A minibinder against ScpB

The target was the SMC-Scp complex subunit ScpB from Phycisphaerae.

Target sequence: MSTPDEATIETSPTDAGPTAMPSRLESMPLTRRIEGLLMSADKPLGEGRLANWLGLTGKGREAQVREAIELLNSFYAEHDRAFRIDRLAGGWQLLTHPEISPLLDHVHHEKKRRELSPAQLETLSIVAWRQPVLRAEIDELRGVASQDHLRLLTEHRLVQIVGQAEVPGRPNLYGTSREFLRVFGLGSLDDLPLVDGFERPKEVPSTAESSAPEDEEGLTEEVEATEESASVDSTPA

Starting binder: MLDRFVDELESLAENNPDAREELREIIEWLKRIRAELSDYGDDDDEEDLAAAFRASNNPIVKLATLVFIFMRAERRRRRR

The two are predicted to dock like this:
Amino acid sequence: MSTPDEATIETSPTDAGPTAMPSRLESMPLTRRIEGLLMSADKPLGEGRLANWLGLTGKGREAQVREAIELLNSFYAEHDRAFRIDRLAGGWQLLTHPEISPLLDHVHHEKKRRELSPAQLETLSIVAWRQPVLRAEIDELRGVASQDHLRLLTEHRLVQIVGQAEVPGRPNLYGTSREFLRVFGLGSLDDLPLVDGFERPKEVPSTAESSAPEDEEGLTEEVEATEESASVDSTPA
Amino acid sequence: MLDRFVDELESLAENNPDAREELREIIEWLKRIRAELSDYGDDDDEEDLAAAFRASNNPIVKLATLVFIFMRAERRRRRR
């Protein structure tokens, strides 16, 4: 309790009102409301979620959101703004324009600016086109161990764990992240170029919302681990 | 398949004036490497690829570089 301000907790019962929307908000242009929601968000927002929050109903509500976003982007481009609304995996997000990235990298000294070695780039490319992929599969393709490169790519947020394989030990499956899409200018993995003799991209396996894998993060289900331990106790007589 | 990739990059360059010069430099570099593909181990080519990735802030150029790196990794695997 050392941080909370007890004085302000009781004074804002905002959810109690039956008519939650003041008429001022309903008169506000749709574009301005969408801009505010996207400005306040820390992750991409889907068209359906935006439409729900804006009170839009019926068929075509998601198209209304897209049209408003296009209008906003036209306005940003016409006035040479340093930002735009990009389509990313999972929705829309207000981001700095790609042409500003060199300035931001120069000023901020980001870990993402840390230059990727040729081996890290090779590992990243394999994840991009082979995802979901096991570390062992990456090692086989490269002919050398990739554990350190894979760890660094994960720290750079270009690679992430997207699931676990259904084999003993349940090793992690790796895939590319939203940051990968931003760095390479892709709206989704569908924009990844096809490489001859190889079918790509594969969708990131997301069961409704894979961003909540508290139990998957490190520890697995005790039940299956217990059963495999029992199997291992096998009595090869 | 490198020929098709080069064709796609040339189309991209025609449709994206902002990236046109950088893409053409990558395309010319790819054409030179294609002519010498049978001799590519990993020395200068890997350093050149990494340098191209680092030198550009254009996402399309970065993506083209990454595609080429993947194609080389797949070719090396097939030769094993």
């Amino acid at each position: 309790m050392s941080t909370p301000d007890e004085a302000t907790i009781e004074t804002s019962p905002t959810d109690a009102g039956p008519t939650a929307m003041p008429s001022r908000l309903e008169s506000m242009p749709l574009t301005r409301r969408i801009e505010g929601l996207l400005m306040s968000a820390d992750k991409p927002l889907g068209e359906g979620r935006l439409a729900n929050w804006l009170g839009l109903t019926g068929k075509g509500r998601e198209a209304q959101v897209r049209e408003a976003i296009e209008l906003l982007n036209s306005f940003y481009a016409e006035h040479d703004r340093a930002f735009r609304i990009d389509r990313l995996a999972g929705g829309w997000q207000l981001l700095t324009h790609p042409e500003i990235s060199p300035l931001l990298d120069h000023v901020h000294h980001e870990k993402k600016r840390r230059e990727l070695s040729p081996a890290q780039l090779e590992t990243l490319s394999i994840v991009a086109w082979r995802q979901p992929v096991l570390r062992a599969e990456i090692d086989e393709l490269r002919g050398v161990a990739s554990q350190d490169h894979l760890r660094l790519l994960t720290e750079h947020r270009l690679v992430q764990i997207v699931g676990q394989a259904e084999v003993p030990g349940r090793p992690n499956l790796y895939g590319t992240s939203r940051e990968f899409l931003r760095v390479f200018g892709l709206g989704s993995l569908d924009d990844l170029p096809l490489v001859d003799g190889f079918e790509r991209p594969k969708e990131v396996p997301s069961t409704a919302e894979s961003s909540a894998p508290e139990d998957e993060e490190g520890l697995t289900e005790e039940v299956e681990a217990t059963e495999e331990s029992a199997s291992v106790d096998s009595t090869p007589a | 398949m490198l020929d098709r990739f080069v064709d796609e990059l040339e189309s991209l360059a025609e449709n994206n004036p902002d990236a046109r010069e950088e893409l053409r430099e990558i395309i010319e570099w790819l054409k030179r490497i294609r002519a010498e593909l049978s001799d590519y181990g990993d020395d200068d080519d890997e350093e050149d690829l990494a340098a191209a990735f680092r030198a550009s802030n254009n996402p399309i150029v970065k993506l083209a570089t990454l595609v080429f790196i993947f194609m080389r990794a797949e070719r090396r695997r097939r030769r094993r």

All structures were computed, and each effect was judged by comparing predicted interfaces rather than by experiment.

The first design introduced p.Glu8Tyr in the binder's first helix, where the glutamate had no steady target contact. It outperformed the starting binder in silico and became the incumbent. Tyr8 had no steady partner either. An unfavorable approach between binder Glu46 and target Glu122 disappeared, but the contacts offered no direct explanation.

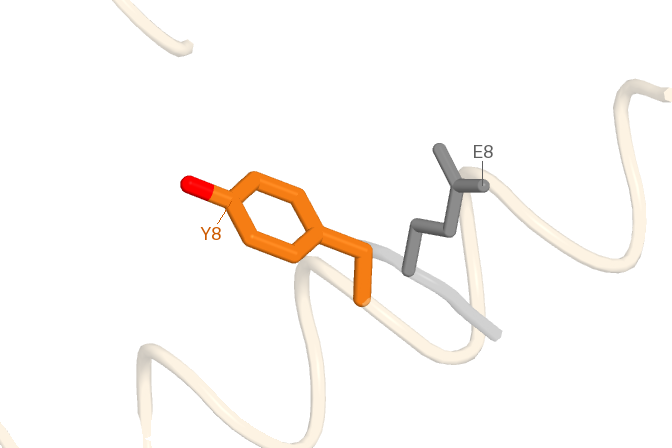
The p.Glu8Tyr site, with the old side chain in gray, the new in orange and no target residue (blue in these close-ups) near enough to draw. Each close-up shows one of several predicted models, with close polar atoms joined by dashes; the discussion ignores those that don't recur across predictions.

The next design combined p.Phe53Tyr in the third helix with p.Val67Leu and p.Arg77Ala in the fourth. Phe53 had rested against target Leu116, Leu121 and Phe184, Val67 against Trp129 and Pro193, and Arg77 against Leu141. Predicted binding was stronger, and all three edits were kept. Tyr53 retained target Leu121 and Phe184, Leu67 additionally reached Val195, and Ala77 still touched Leu141. Fuller nonpolar packing may have helped, though no single edit could be credited.

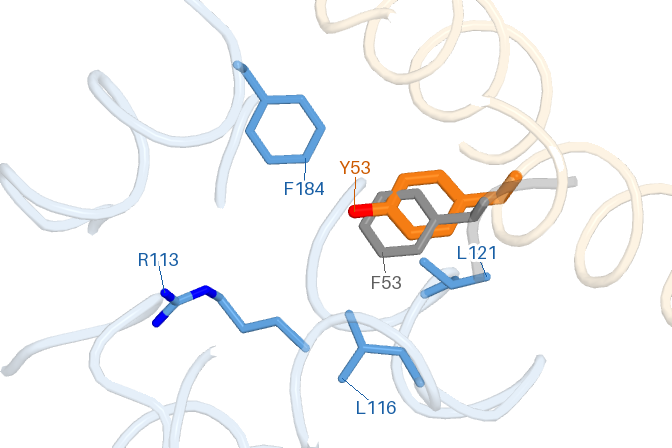
The p.Phe53Tyr edit with target Arg113, Leu116, Leu121 and Phe184.

The edit p.Met71Leu replaced a fourth-helix methionine that lacked a steady target partner. Predicted binding was unchanged, and the incumbent stayed. Leu71 met target Phe198, a chemically suitable pairing that apparently added little.

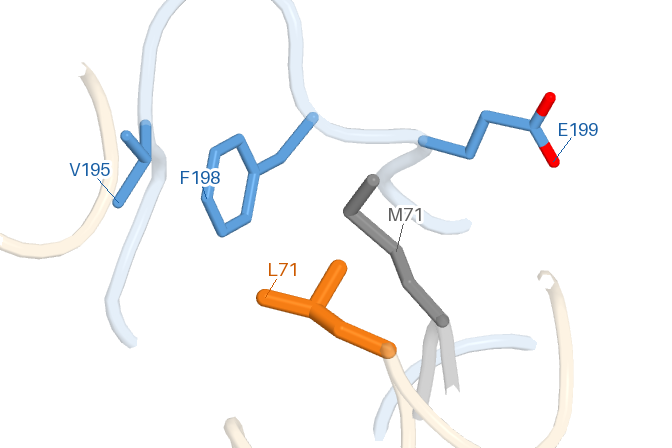
The p.Met71Leu edit with target Val195, Phe198 and Glu199.

In the first helix, p.Arg4Asn shortened a side chain that only grazed target Asp196. The edit was predicted to be harmless but brought no gain, and was dropped. Asn4 formed a hydrogen bond to Asp196, perhaps worth little at an edge where water could compete.

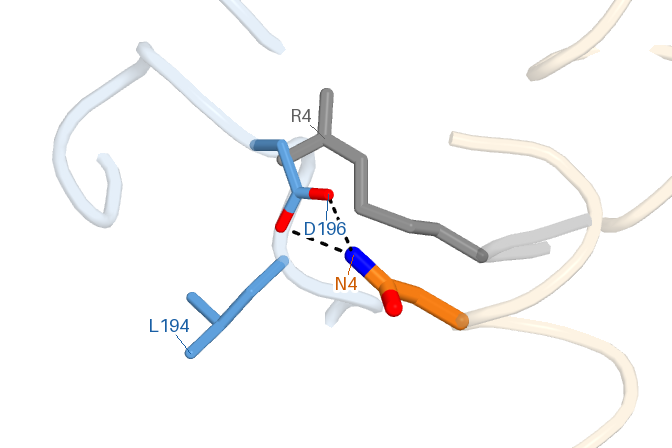
The p.Arg4Asn edit with target Leu194 and Asp196.

Another design paired p.Leu67Phe with p.Phe70Tyr. Leu67 had touched target Trp129, Pro193 and Val195, while Phe70 lay against Ser125, Ile126, Trp129, Arg130 and Phe198. The pair came out level with the incumbent in the prediction and was not kept. Phe67 lost target Pro193, and Tyr70 lost Phe198 but hydrogen-bonded to Arg130, so gains and losses may have cancelled.

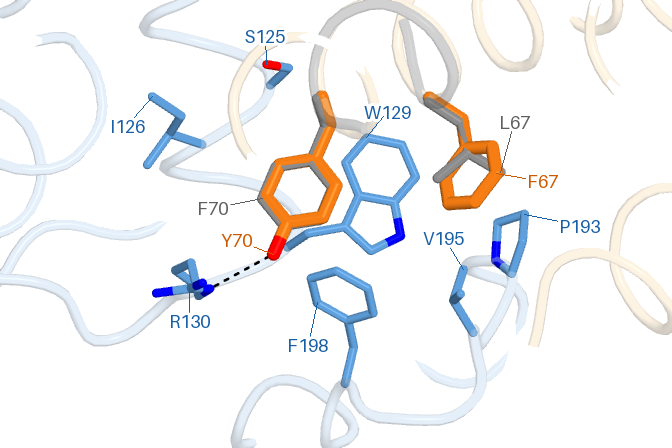
The p.Leu67Phe and p.Phe70Tyr edits with target Ser125, Ile126, Trp129, Arg130, Pro193, Val195 and Phe198.

The edit p.Asp45Val removed a third-helix charge that had no regular contact with the target. Predicted binding improved, making this design the incumbent. Val45 also stayed clear of the target, although binder Tyr8 now touched target Val195. The effect was presumably indirect, perhaps through the shape or charge of an acidic stretch of the binder.

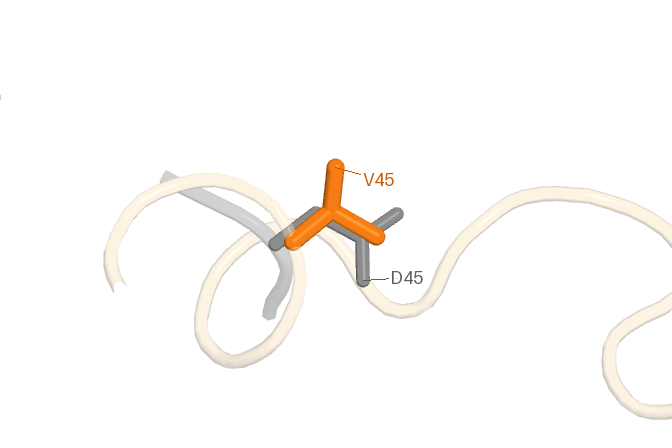
The p.Asp45Val site, with no target residue near enough to draw.

With p.Tyr53Asp, a small acid replaced the binder ring lying against target Leu121 and Phe184. This design underperformed in silico and was discarded. Asp53 kept Leu121 but lost Phe184, suggesting that a short, charged side chain covered this hydrophobic patch poorly.

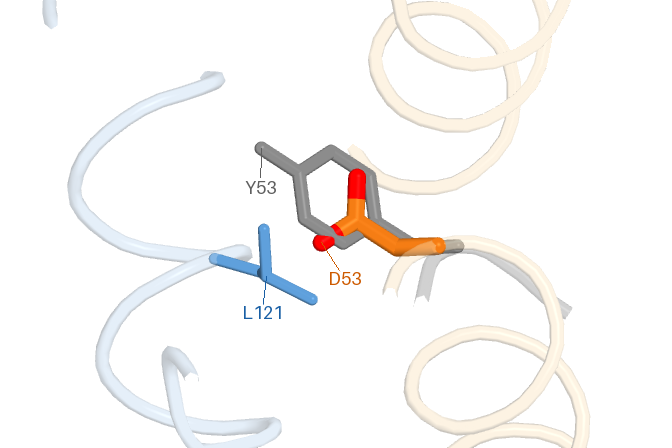
The p.Tyr53Asp edit with target Leu121.

The edit p.Arg4Leu altered an arginine that by then touched target Asp196 and hydrogen-bonded to its backbone. Predicted binding held steady, and the incumbent remained. Leu4 settled against target Phe198 instead. Since arginine, asparagine and leucine all served similarly, the position appeared permissive.

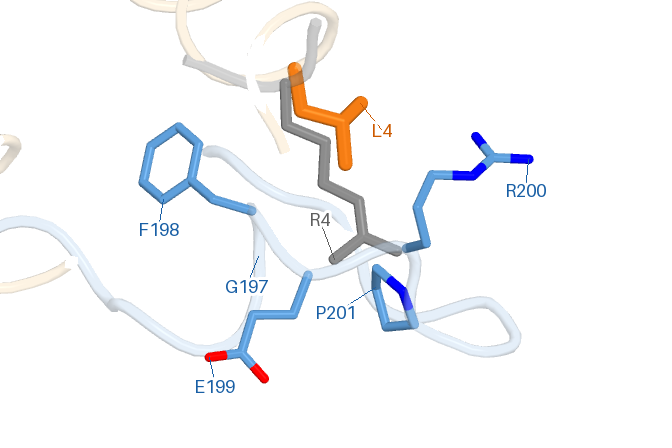
The p.Arg4Leu edit with target Gly197, Phe198, Glu199, Arg200 and Pro201.

In the fourth helix, p.Leu63Met changed a residue nestled among target Trp129, Phe184, Leu186 and Pro193. The design neither outperformed nor underperformed in silico and was set aside. Met63 lost Trp129 but kept the others, so a flexible hydrophobic chain seemed an adequate substitute.

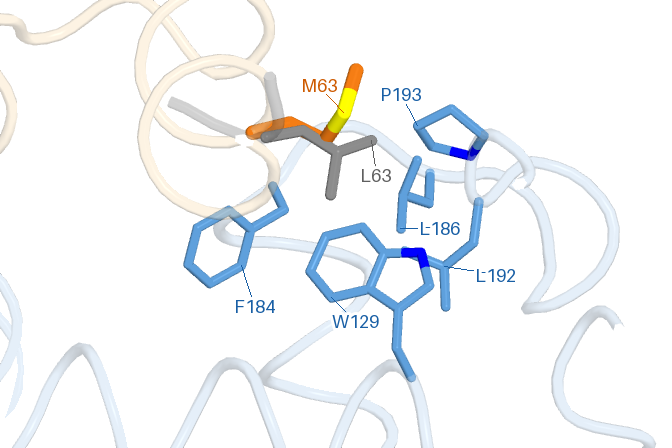
The p.Leu63Met edit with target Trp129, Phe184, Leu186, Leu192 and Pro193.

The edit p.Glu74Asp shortened a binder acid that formed a salt bridge with target Arg130 and touched Leu141 and Phe198. It made no appreciable difference to predicted binding and was not adopted. Asp74 kept only the salt bridge, implying that the lost packing mattered little.

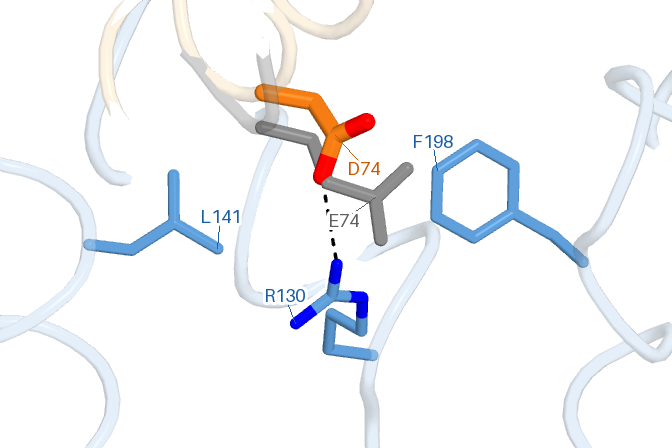
The p.Glu74Asp edit with target Arg130, Leu141 and Phe198.

The edit p.Leu66Gln placed an amide midway along the fourth helix, where leucine had been surrounded by target Leu121, Leu124, Ser125, Trp129, Phe180 and Phe184. Predicted binding was far weaker, and the edit was rejected. The complex could not be modelled reliably, leaving the new contacts unknown. Burying an amide in this largely hydrophobic pocket probably cost it hydrogen bonds to water without replacing them.

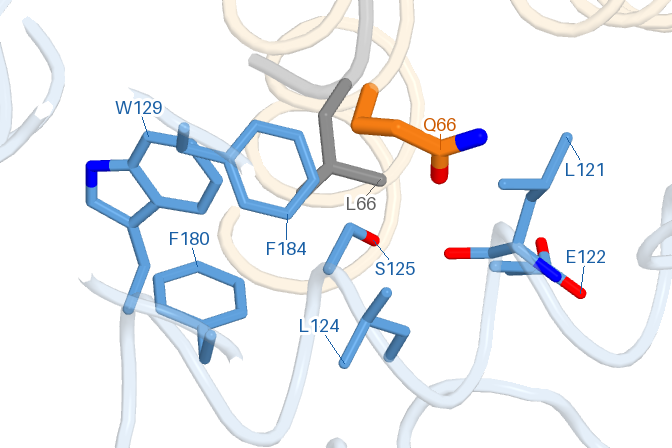
The p.Leu66Gln edit laid onto the earlier pose, with target Leu121, Glu122, Leu124, Ser125, Trp129, Phe180 and Phe184.

One design joined p.Arg54Lys, p.Leu63Tyr and p.Ile69Met. Arg54 had touched target Glu115, Leu63 the cluster of Trp129, Phe184, Leu186 and Pro193, and Ile69 both Leu121 and Glu122. It came out behind in the prediction, so the incumbent stood. Lys54 made a backbone hydrogen bond with target Arg113, Met69 lost Glu122, and Tyr63 exchanged Phe184 and Leu186 for Leu192. Tyrosine may have fitted that cluster poorly, but the edits were not tested separately.

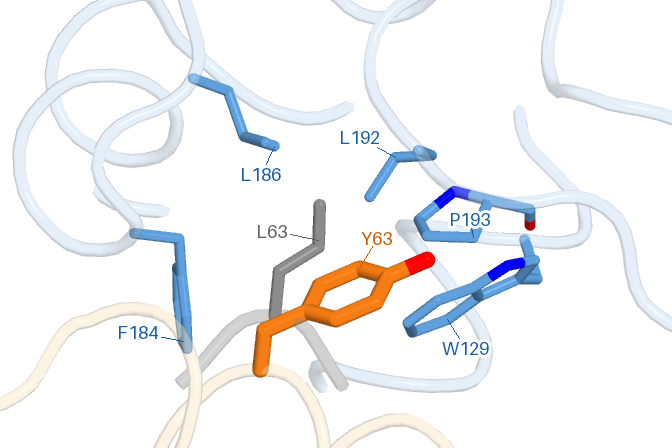
The p.Leu63Tyr edit with target Trp129, Phe184, Leu186, Leu192 and Pro193.

The edits p.Lys62Tyr and p.Phe70His came together in the fourth helix. Lys62 had leaned on target Phe184, and Phe70 on Ser125, Ile126, Trp129 and Arg130. The combination was predicted to be harmful and was abandoned. The binder shifted, with Tyr62 adding target Arg113 and Leu121 while His70 gained Val195 but lost Ile126 and Arg130. The smaller, more polar histidine may have packed less well, although either edit could have been responsible.

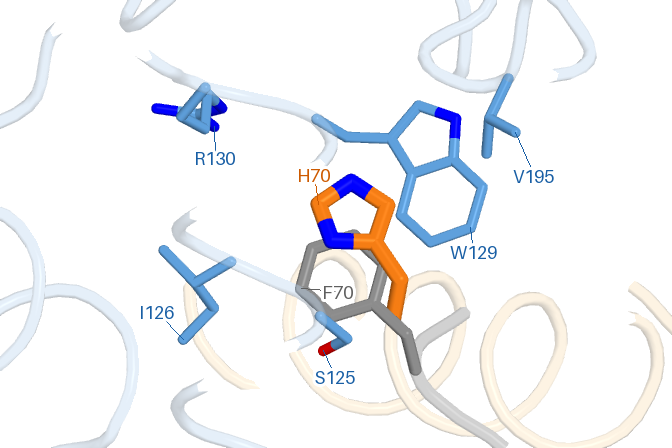
The p.Phe70His edit with target Ser125, Ile126, Trp129, Arg130 and Val195.

The edit p.Tyr53Arg put a long, basic side chain where the binder's ring met target Leu121 and Phe184. Predicted binding was greatly reduced, and the incumbent was retained. The pose moved, and Arg53, like Asp53, kept only Leu121. That both charges lost Phe184 suggested a need for an uncharged, probably aromatic, surface.

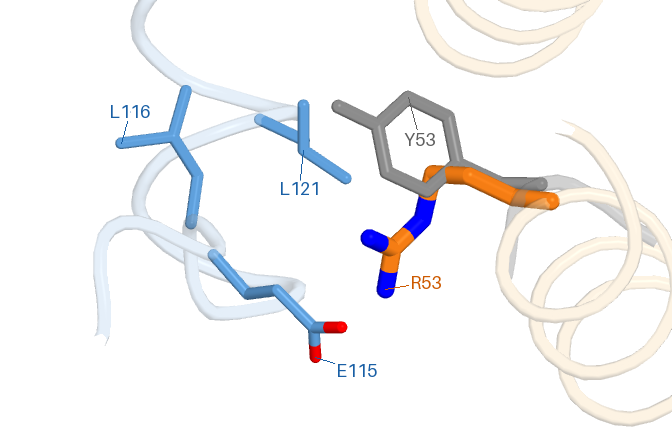
The p.Tyr53Arg edit with target Glu115, Leu116 and Leu121.

A further design combined p.Glu46Leu with p.Met71Leu. In the incumbent, third-helix Glu46 again lay near the like charge of target Glu122, and Met71 now touched Val195 and Phe198. The design came out ahead in the prediction, and both edits were kept. In a shifted pose, Leu46 rested on target Pro118, Leu71 kept the methionine's partners, and binder Arg72 replaced Arg76 in a salt bridge with Glu122. Trading repulsion for nonpolar contact was a plausible cause, since p.Met71Leu alone had been neutral, albeit in an earlier background.

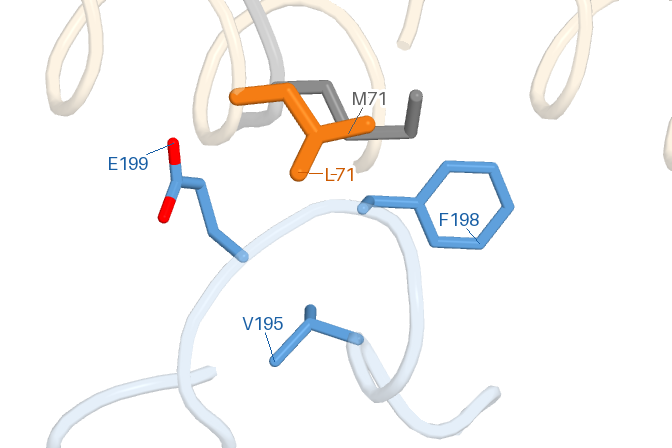
The p.Met71Leu edit with target Val195, Phe198 and Glu199.

That design was the best overall, far outperforming the starting binder in silico with a confidently modelled interface. It carried p.Glu8Tyr, p.Asp45Val, p.Glu46Leu, p.Phe53Tyr, p.Val67Leu, p.Met71Leu and p.Arg77Ala.

Final binder: MLDRFVDYLESLAENNPDAREELREIIEWLKRIRAELSDYGDDDVLEDLAAAYRASNNPIVKLATLLFIFLRAERRARRR

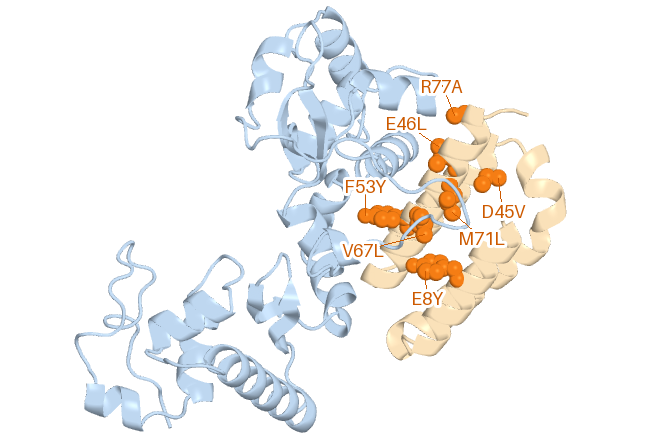
The final complex, with the target in pale blue, the binder in pale orange and side chains differing from the start as orange spheres.

The predictions favored a hydrophobic helical face covering target Leu121, Trp129 and Phe184. On the binder, this meant leucine in the pocket at 66, an aromatic ring at 53, leucine or methionine at 63, and large, mostly nonpolar residues at 67 and 70. Around this core, the favored design placed leucines against target Pro118 and Phe198, an acid opposite Arg130 and a base opposite Glu122, while binder position 4 tolerated varied chemistry. The clearest things to avoid were a polar residue at 66 and either charge at 53. Less certain were the cases against tyrosine at 62 or 63, histidine at 70 and an acid near target Glu122.